Researcher: The target is a DUF4404 family protein from a Chloroflexota bacterium, possibly a single domain of it: MNKQQLHEKLEQLHAELQQAQTVDAGERELLRSLMKDIQELLDRPGDASAHQYHSLGERLSAALLRFELSHPALTASIAQAIDGLNRIGI

The starting nanobody, numbered sequentially, is: QVQLAESGGGLVQPGGSLRLSCSASGGVDGILLMGWYRQAPGKQRELVASIILQFGHITNYADSVKGRFTISRDNVEKRVYLEMNNLKPEDTAVYYCNALHNAKYYWGQGTQVTVSS

Structure prediction before any mutation:
Amino acid sequence: MNKQQLHEKLEQLHAELQQAQTVDAGERELLRSLMKDIQELLDRPGDASAHQYHSLGERLSAALLRFELSHPALTASIAQAIDGLNRIGI
Amino acid sequence: QVQLAESGGGLVQPGGSLRLSCSASGGVDGILLMGWYRQAPGKQRELVASIILQFGHITNYADSVKGRFTISRDNVEKRVYLEMNNLKPEDTAVYYCNALHNAKYYWGQGTQVTVSS
């Protein structure tokens, strides 16, 4: 597992969010803020703490549940980002 | 892949209780969430409850079941429960267990719950 794979999943998630027509502005900002926080964690030199990975995983999981039925393609991209984050955090 | 088995459905009078159980087998490592959906005749399948199995303990409930239904999990085995209390005729449906693993949803065969006087 490596940071490049998570970067790729975040790019996919960003593209899915741009194409999602029925996501309101608040929902968009929620996901954009999460993606920014993950990107900032990935850009840091050294190891992030288990607490940081766990906190981001919880926030992504809450977002996944928010979109679970209404946006299946977006939900799939969120799940892939969670899988990538989990592999980095161990 | 992931295989799901539901149990606990049946016939109950209004105001009664049932407990559904769902066990996952096969490649169960890394299941992100498990949950329950239901589908009444002529209606679309709808979420009842979900529980995240990673990154803490997060649950989600449909508004129509909040305060009456509780989802829980058994950490030792990949098993989830749906405790259904104060059942109403509108809860009548086939209840499906699901699991999200590797960004793919897996579904059980369903168990019938009938609430009728």
């Amino acid at each position: 597992m490596n940071k490049q794979q998570l970067h790729e999943k975040l790019e996919q998630l960003h593209a899915e969010l741009q194409q999602a027509q029925t996501v309101d502005a608040g929902e968009r900002e929620l996901l954009r803020s999460l993606m920014k926080d993950i990107q900032e964690l990935l850009d840091r030199p050294g190891d992030a703490s288990a607490h940081q990975y766990h906190s981001l995983g919880e926030r992504l999981s809450a977002a996944l549940l928010r979109f679970e039925l209404s946006h299946p393609a977006l939900t799939a991209s969120i799940a892939q980002a969670i899988d990538g984050l989990n592999r980095i955090g161990i | 892949q992931v295989q799901l088995a539901e149990s606990g459905g049946g016939l109950v009078q209004p105001g009664g209780s049932l407990r559904l159980s769902c066990s996952a087998s096969g490649g169960v490592d890394g299941i992100l969430l498990m949950g329950w959906y239901r589908q009444a005749p002529g209606k679309q399948r709808e979420l009842v409850a979900s529980i995240i199995l990673q990154f803490g303990h997060i649950t989600n409930y449909a508004d129509s079941v909040k305060g009456r239904f509780t989802i829980s999990r058994d950490n030792v085995e990949k098993r989830v429960y749906l405790e259904m209390n104060n059942l109403k005729p509108e809860d009548t449906a086939v209840y499906y267990c699901n699991a999200l693993h590797n960004a793919k949803y897996y579904w059980g065969q369903g168990t019938q719950v009938t609430v009728s006087s």

Modeller: All structures and outcomes here are computed, not measured.

Researcher: What happens with nanobody Ile52 to Asn and Phe55 to His in CDR2, plus Leu100 to Val in CDR3?

Modeller: Predicted affinity decreases sharply, and no reliable pose emerges. Originally, Ile52 meets target Ser61 and Leu65, Phe55 spans a patch including Gly57 and Ile82, and Leu100 covers Leu64. Smaller or more polar replacements may weaken that packing.

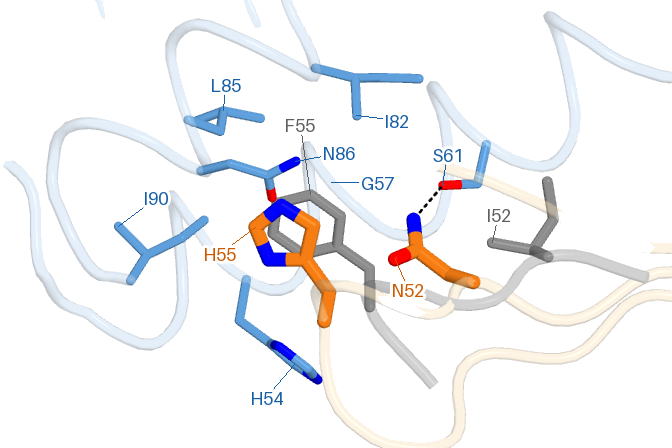
Phe55 to His and Ile52 to Asn near target Gly57, Ser61 and Asn86, with old side chains gray, new ones orange and target residues blue. Dashes in these pictures mark polar contacts in a single prediction; only those that persist from model to model count as bonds in the text.

Researcher: And Ile52 to Phe, Phe55 to His and, in CDR3, Tyr105 to Phe?

Modeller: The modelled interface deteriorates badly, with no dependable pose. Both mutants share His55, which may pack less well than phenylalanine, but neither isolates it.

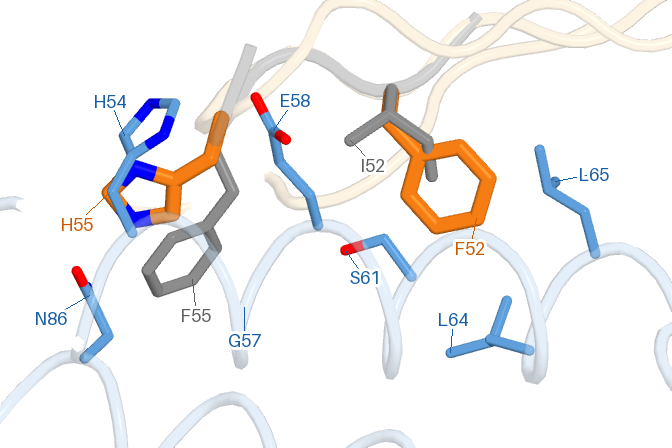
Phe55 to His and Ile52 to Phe, overlaid on the earlier pose, near target Gly57 and Leu65.

Researcher: What about Gln54 to Arg in CDR2, with Tyr105 to His?

Modeller: Predicted affinity decreases. Gln54 only grazes target Asn86, as Tyr105 does Glu68 and Thr75. The mutant's placement is uncertain, and these light contacts don't explain the loss.

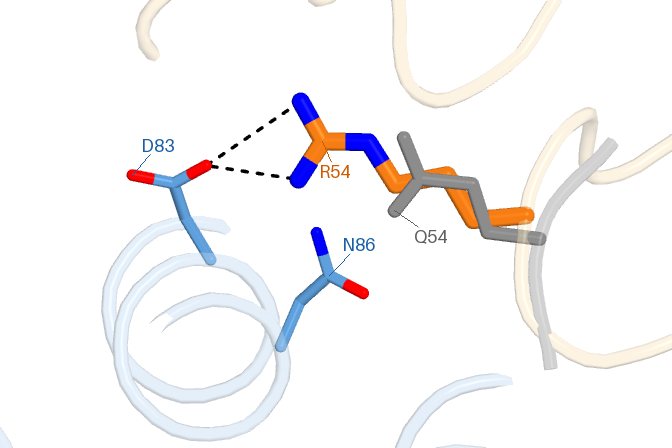
Gln54 to Arg near target Asp83 and Asn86.

Researcher: Ile52 to Thr, Phe55 to Arg and Tyr105 to Phe?

Modeller: The modelled interface improves, and this becomes the reference. Arg55 lies against target Gly57 and Leu85 and hydrogen-bonds to Asn86 and the Ile90 backbone, which a phenyl ring cannot do. Thr52 keeps target Leu65 but releases Ser61. Phe105, lacking the hydroxyl, settles onto target Glu68 and Thr75. Nanobody Leu32 and Leu33 also gain target Leu64. Any of the three replacements could contribute.

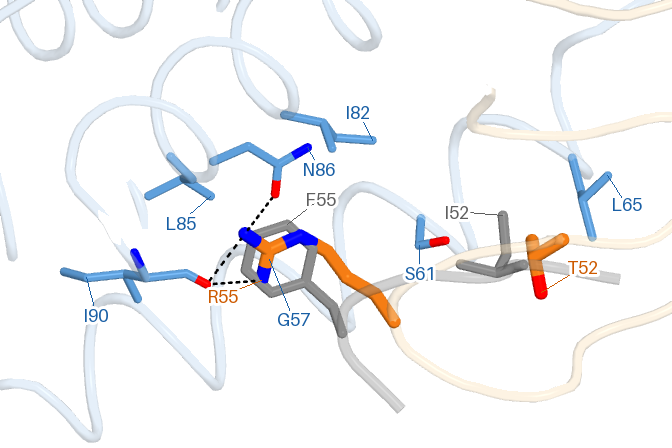
Phe55 to Arg and Ile52 to Thr near target Leu65, Asn86 and Ile90.

Researcher: From there, Leu33 to Lys in CDR1, Ile58 to Lys in CDR2, and Leu100 to Gln?

Modeller: Predicted affinity decreases steeply, leaving no trustworthy pose. The original side chains together cover target Ser61, Ala62, Leu64 and Leu65. Burying charged or polar groups on this largely hydrophobic helix face is probably costly.

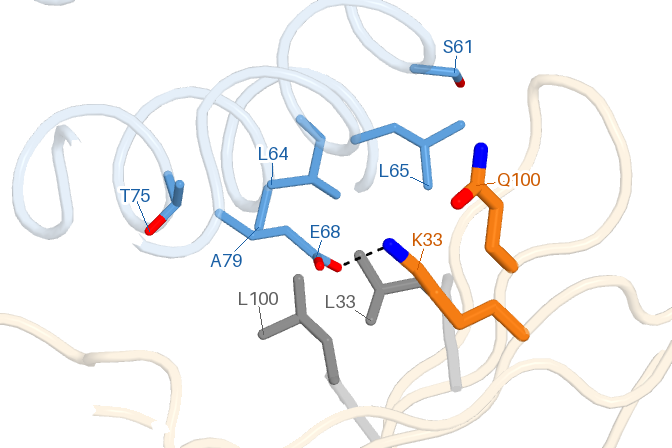
Leu33 to Lys and Leu100 to Gln near target Leu64 and Leu65.

Researcher: Leu33 to Pro, with Asn98 to Thr and Ala103 to Val in CDR3?

Modeller: The modelled interface deteriorates severely, and the placement is unresolved. Proline may distort CDR1 and forfeit Leu33's hold on target Leu64 and Leu65. In the reference, Asn98 makes no lasting contact and Ala103 only brushes the target.

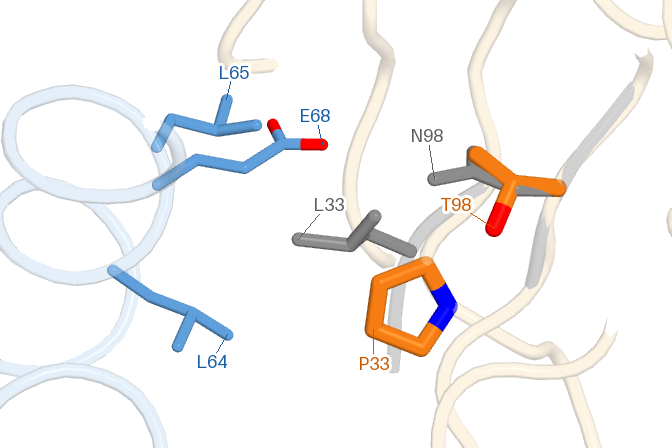
Leu33 to Pro and Asn98 to Thr, overlaid on the earlier pose, near target Leu64, Leu65 and Glu68.

Researcher: How does Leu100 to Arg with Phe105 to Tyr fare?

Modeller: There is a large decrease in predicted affinity. Arg100 keeps target Leu64 and adds a hydrogen bond to Thr75, while Tyr105 loses Thr75 and only skims Glu68. The new bond may not repay the lost ring packing and the cost of a charge beside leucine.

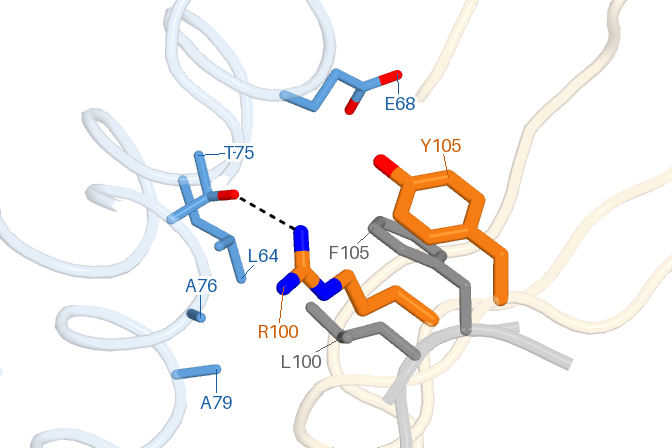
Leu100 to Arg and Phe105 to Tyr near target Leu64, Glu68 and Thr75.

Researcher: Leu33 to Met, Ile58 to Leu and Leu100 to Ile?

Modeller: The modelled interface deteriorates greatly, without a credible pose. All three stay hydrophobic, so shape may matter around target Leu64 and Leu65, though the responsible replacement is unclear.

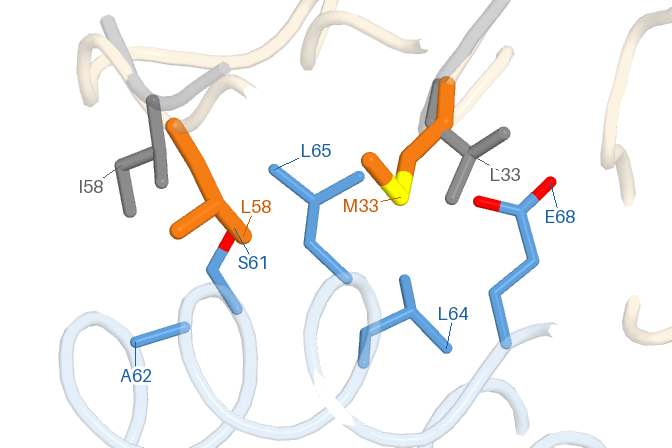
Ile58 to Leu and Leu33 to Met, overlaid on the earlier pose, near target Ala62, Leu64 and Leu65.

Researcher: Leu33 to Tyr, Arg55 to Lys and Phe105 to Leu?

Modeller: Predicted affinity decreases heavily, and no pose is convincing. Lysine keeps the charge but may not bridge target Asn86 and Ile90 as arginine's broad guanidinium group does. The other replacements could disturb packing on target Leu64 and Thr75.

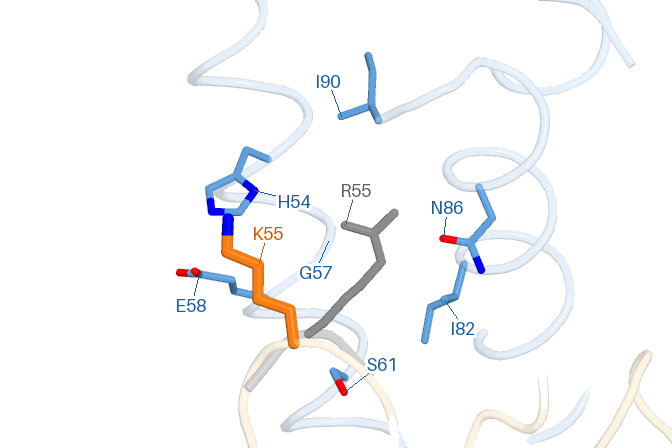
Arg55 to Lys, overlaid on the earlier pose, near target Gly57, Asn86 and Ile90.

Researcher: What of Leu32 to Lys in CDR1, with Ala103 to His?

Modeller: The modelled interface deteriorates markedly, with no settled pose. Leu32 nestles among target Leu64, Ala79 and Ile82, a nonpolar cluster likely to disfavor a charge. Histidine might also crowd target Ala76 and Gln80.

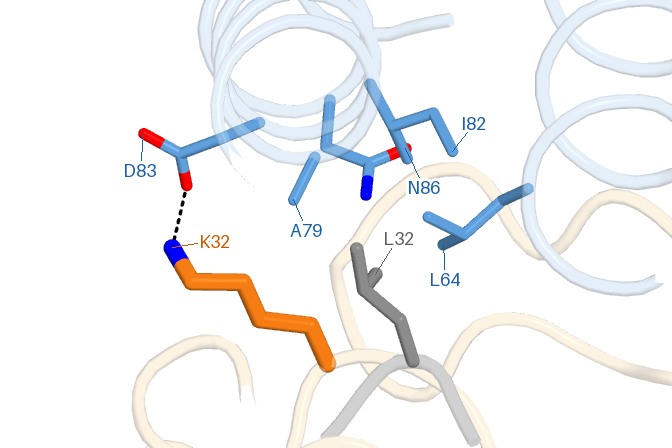
Leu32 to Lys near target Leu64, Ala79 and Ile82.

Researcher: Arg55 to Tyr and Phe105 to Thr?

Modeller: Predicted affinity decreases substantially. Tyr55 covers a broad patch and still hydrogen-bonds to target Asn86, but loses the Ile90 backbone bond. Thr105, probably too short, leaves target Glu68 and Thr75. Either loss could matter.

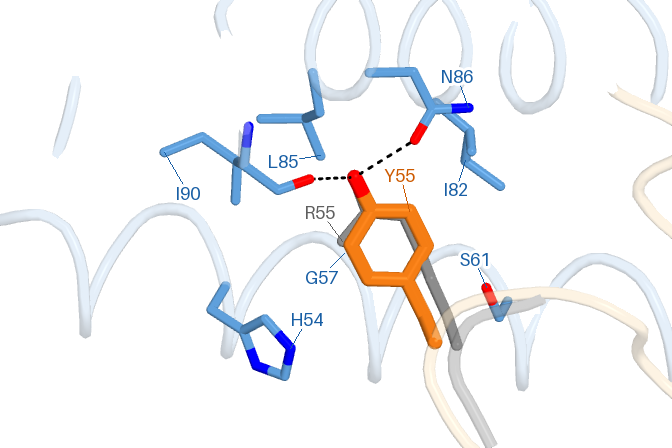
Arg55 to Tyr near target Gly57, Asn86 and Ile90.

Researcher: Thr52 to Ile, Gln54 to Arg and Arg55 to Phe?

Modeller: The modelled interface deteriorates by a wide margin. Ile52 regains target Ser61, and Arg54 trades a hydrogen bond to Asn86 for a salt bridge with Asp83. However, Phe55 lacks both of arginine's hydrogen bonds, and nanobody Leu32 and Leu33 lose target Leu64. The salt bridge apparently cannot compensate.

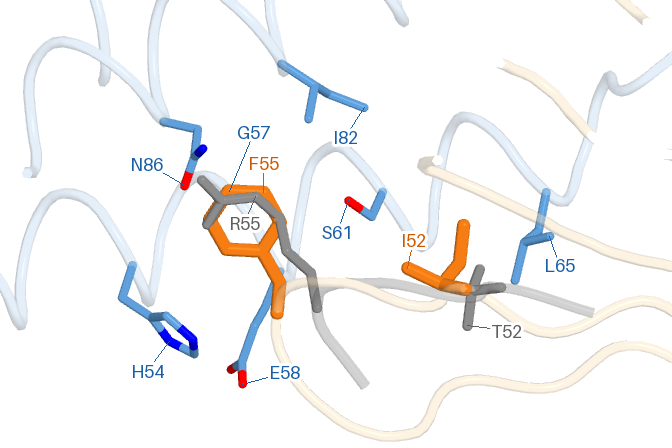
Arg55 to Phe and Thr52 to Ile near target Ser61, Leu65 and Asn86.

Researcher: Arg55 to Met, with Thr59 to Ile in CDR2?

Modeller: Predicted affinity decreases drastically, and the pose is undetermined. Methionine is long and flexible but cannot donate hydrogen bonds to target Asn86 or Ile90. Since Thr59 hardly meets target Leu65, position 55 is the likelier cause.

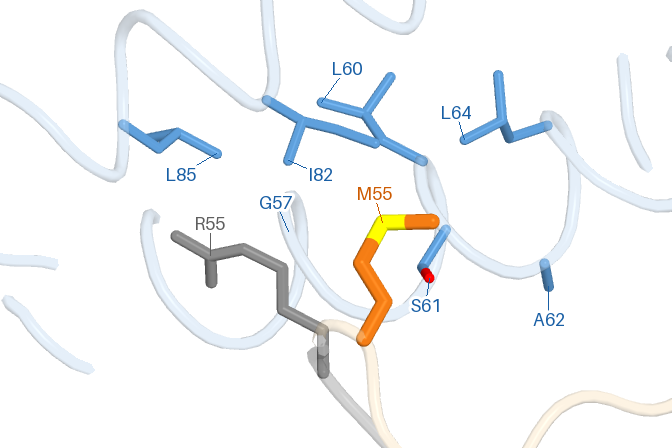
Arg55 to Met, overlaid on the earlier pose, near target Gly57, Ile82 and Leu85.

Researcher: Ile58 to Leu, with Asn102 to Gly in CDR3?

Modeller: Predicted affinity increases, making this the reference. Leu58 keeps target Ala62 and Leu65 while releasing Ser61. Gly102, like the asparagine, only grazes target Asp83. Framework Leu47 gains target Glu68, and nanobody Leu33 loses Leu64. These contacts don't clearly explain the gain, although Leu58 is evidently tolerated here, despite appearing in an earlier unfavorable mutant.

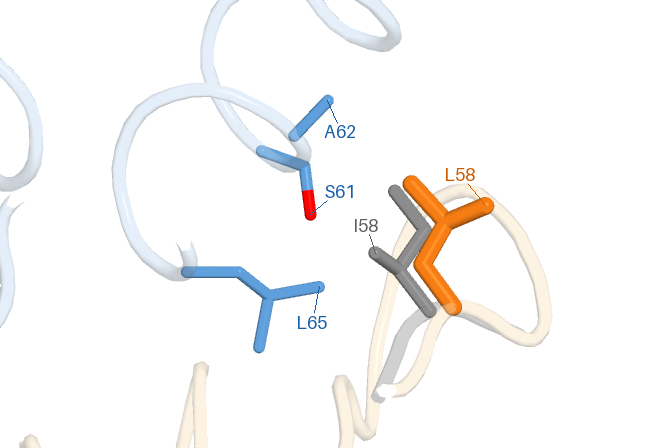
Ile58 to Leu near target Ser61, Ala62 and Leu65.

Researcher: Arg55 to Phe, Leu58 to Ile and Phe105 to Tyr?

Modeller: The modelled interface deteriorates strongly. Ile58 regains target Ser61, but Phe55 gives up the bonds to Asn86 and Ile90, and Tyr105 retains Leu69 while losing Glu68 and Thr75. Nanobody Leu33 and Leu47 also leave target Glu68, suggesting that the whole fit shifts.

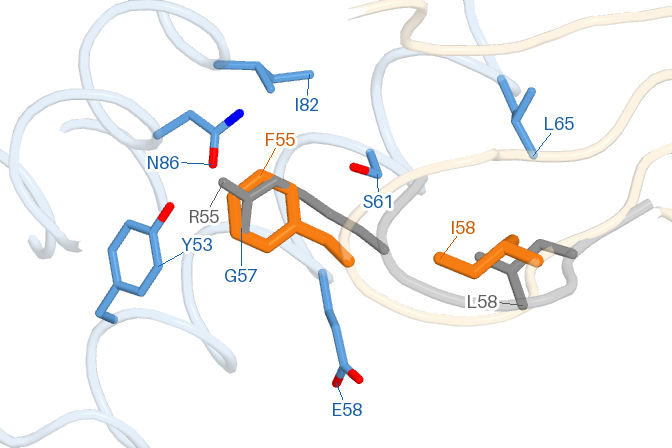
Arg55 to Phe and Leu58 to Ile near target Ser61, Leu65 and Asn86.

Researcher: Leu33 to Ser, with Lys104 to Glu in CDR3?

Modeller: Predicted affinity decreases. Leu33 rests on target Leu65 and Glu68, whereas little Ser33 only skims Leu64 and Leu65. Nanobody Leu58 also slips off target Leu65. Neither residue at 104 makes lasting contact, so lost packing is the likelier explanation, though a charge effect remains possible.

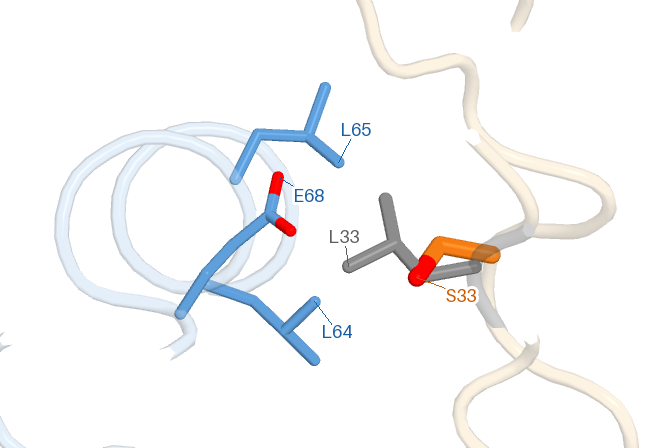
Leu33 to Ser near target Leu64, Leu65 and Glu68.

Researcher: Which design is best overall?

Modeller: The one carrying Ile52 to Thr, Phe55 to Arg, Ile58 to Leu, Asn102 to Gly and Tyr105 to Phe. Its predicted affinity increases greatly over the start, and its modelled interface is moderately confident.

Its sequence is: QVQLAESGGGLVQPGGSLRLSCSASGGVDGILLMGWYRQAPGKQRELVASITLQRGHLTNYADSVKGRFTISRDNVEKRVYLEMNNLKPEDTAVYYCNALHGAKFYWGQGTQVTVSS

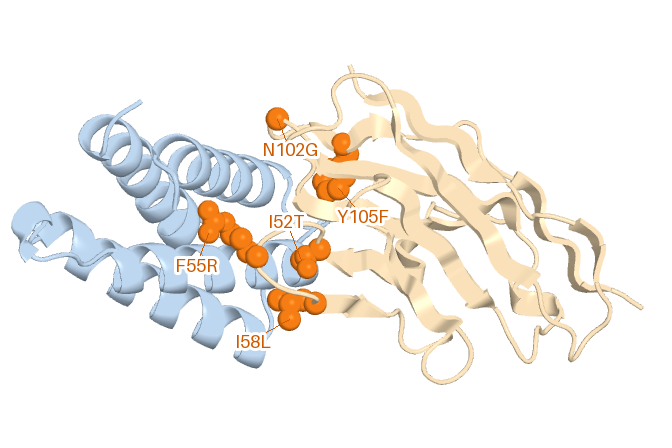
The final complex, with the target pale blue, the nanobody pale orange and side chains differing from the start as orange spheres.

Researcher: What does this target want from a binder?

Modeller: The predictions favor hydrophobic cover on its helices, flanked by hydrogen bonds. Nanobody leucines at 32 and 100 cover target Leu64, with Leu32 also reaching Ala79 and Ile82. Leu33, Thr52 and Leu58 surround target Leu65, and Phe105 spreads over Glu68, Leu69 and Thr75. At one edge, nanobody Arg55 bonds to target Asn86 and the Ile90 backbone, with Gln54 also bonding to Asn86. At the other, nanobody Tyr37 and Ser50 bond to target Glu68.

The predictions disfavor charges at the leucine positions, swapping out Leu33 or Arg55, and smaller or more polar residues in place of Phe105. Every mutant combines replacements, so these individual preferences remain inferences.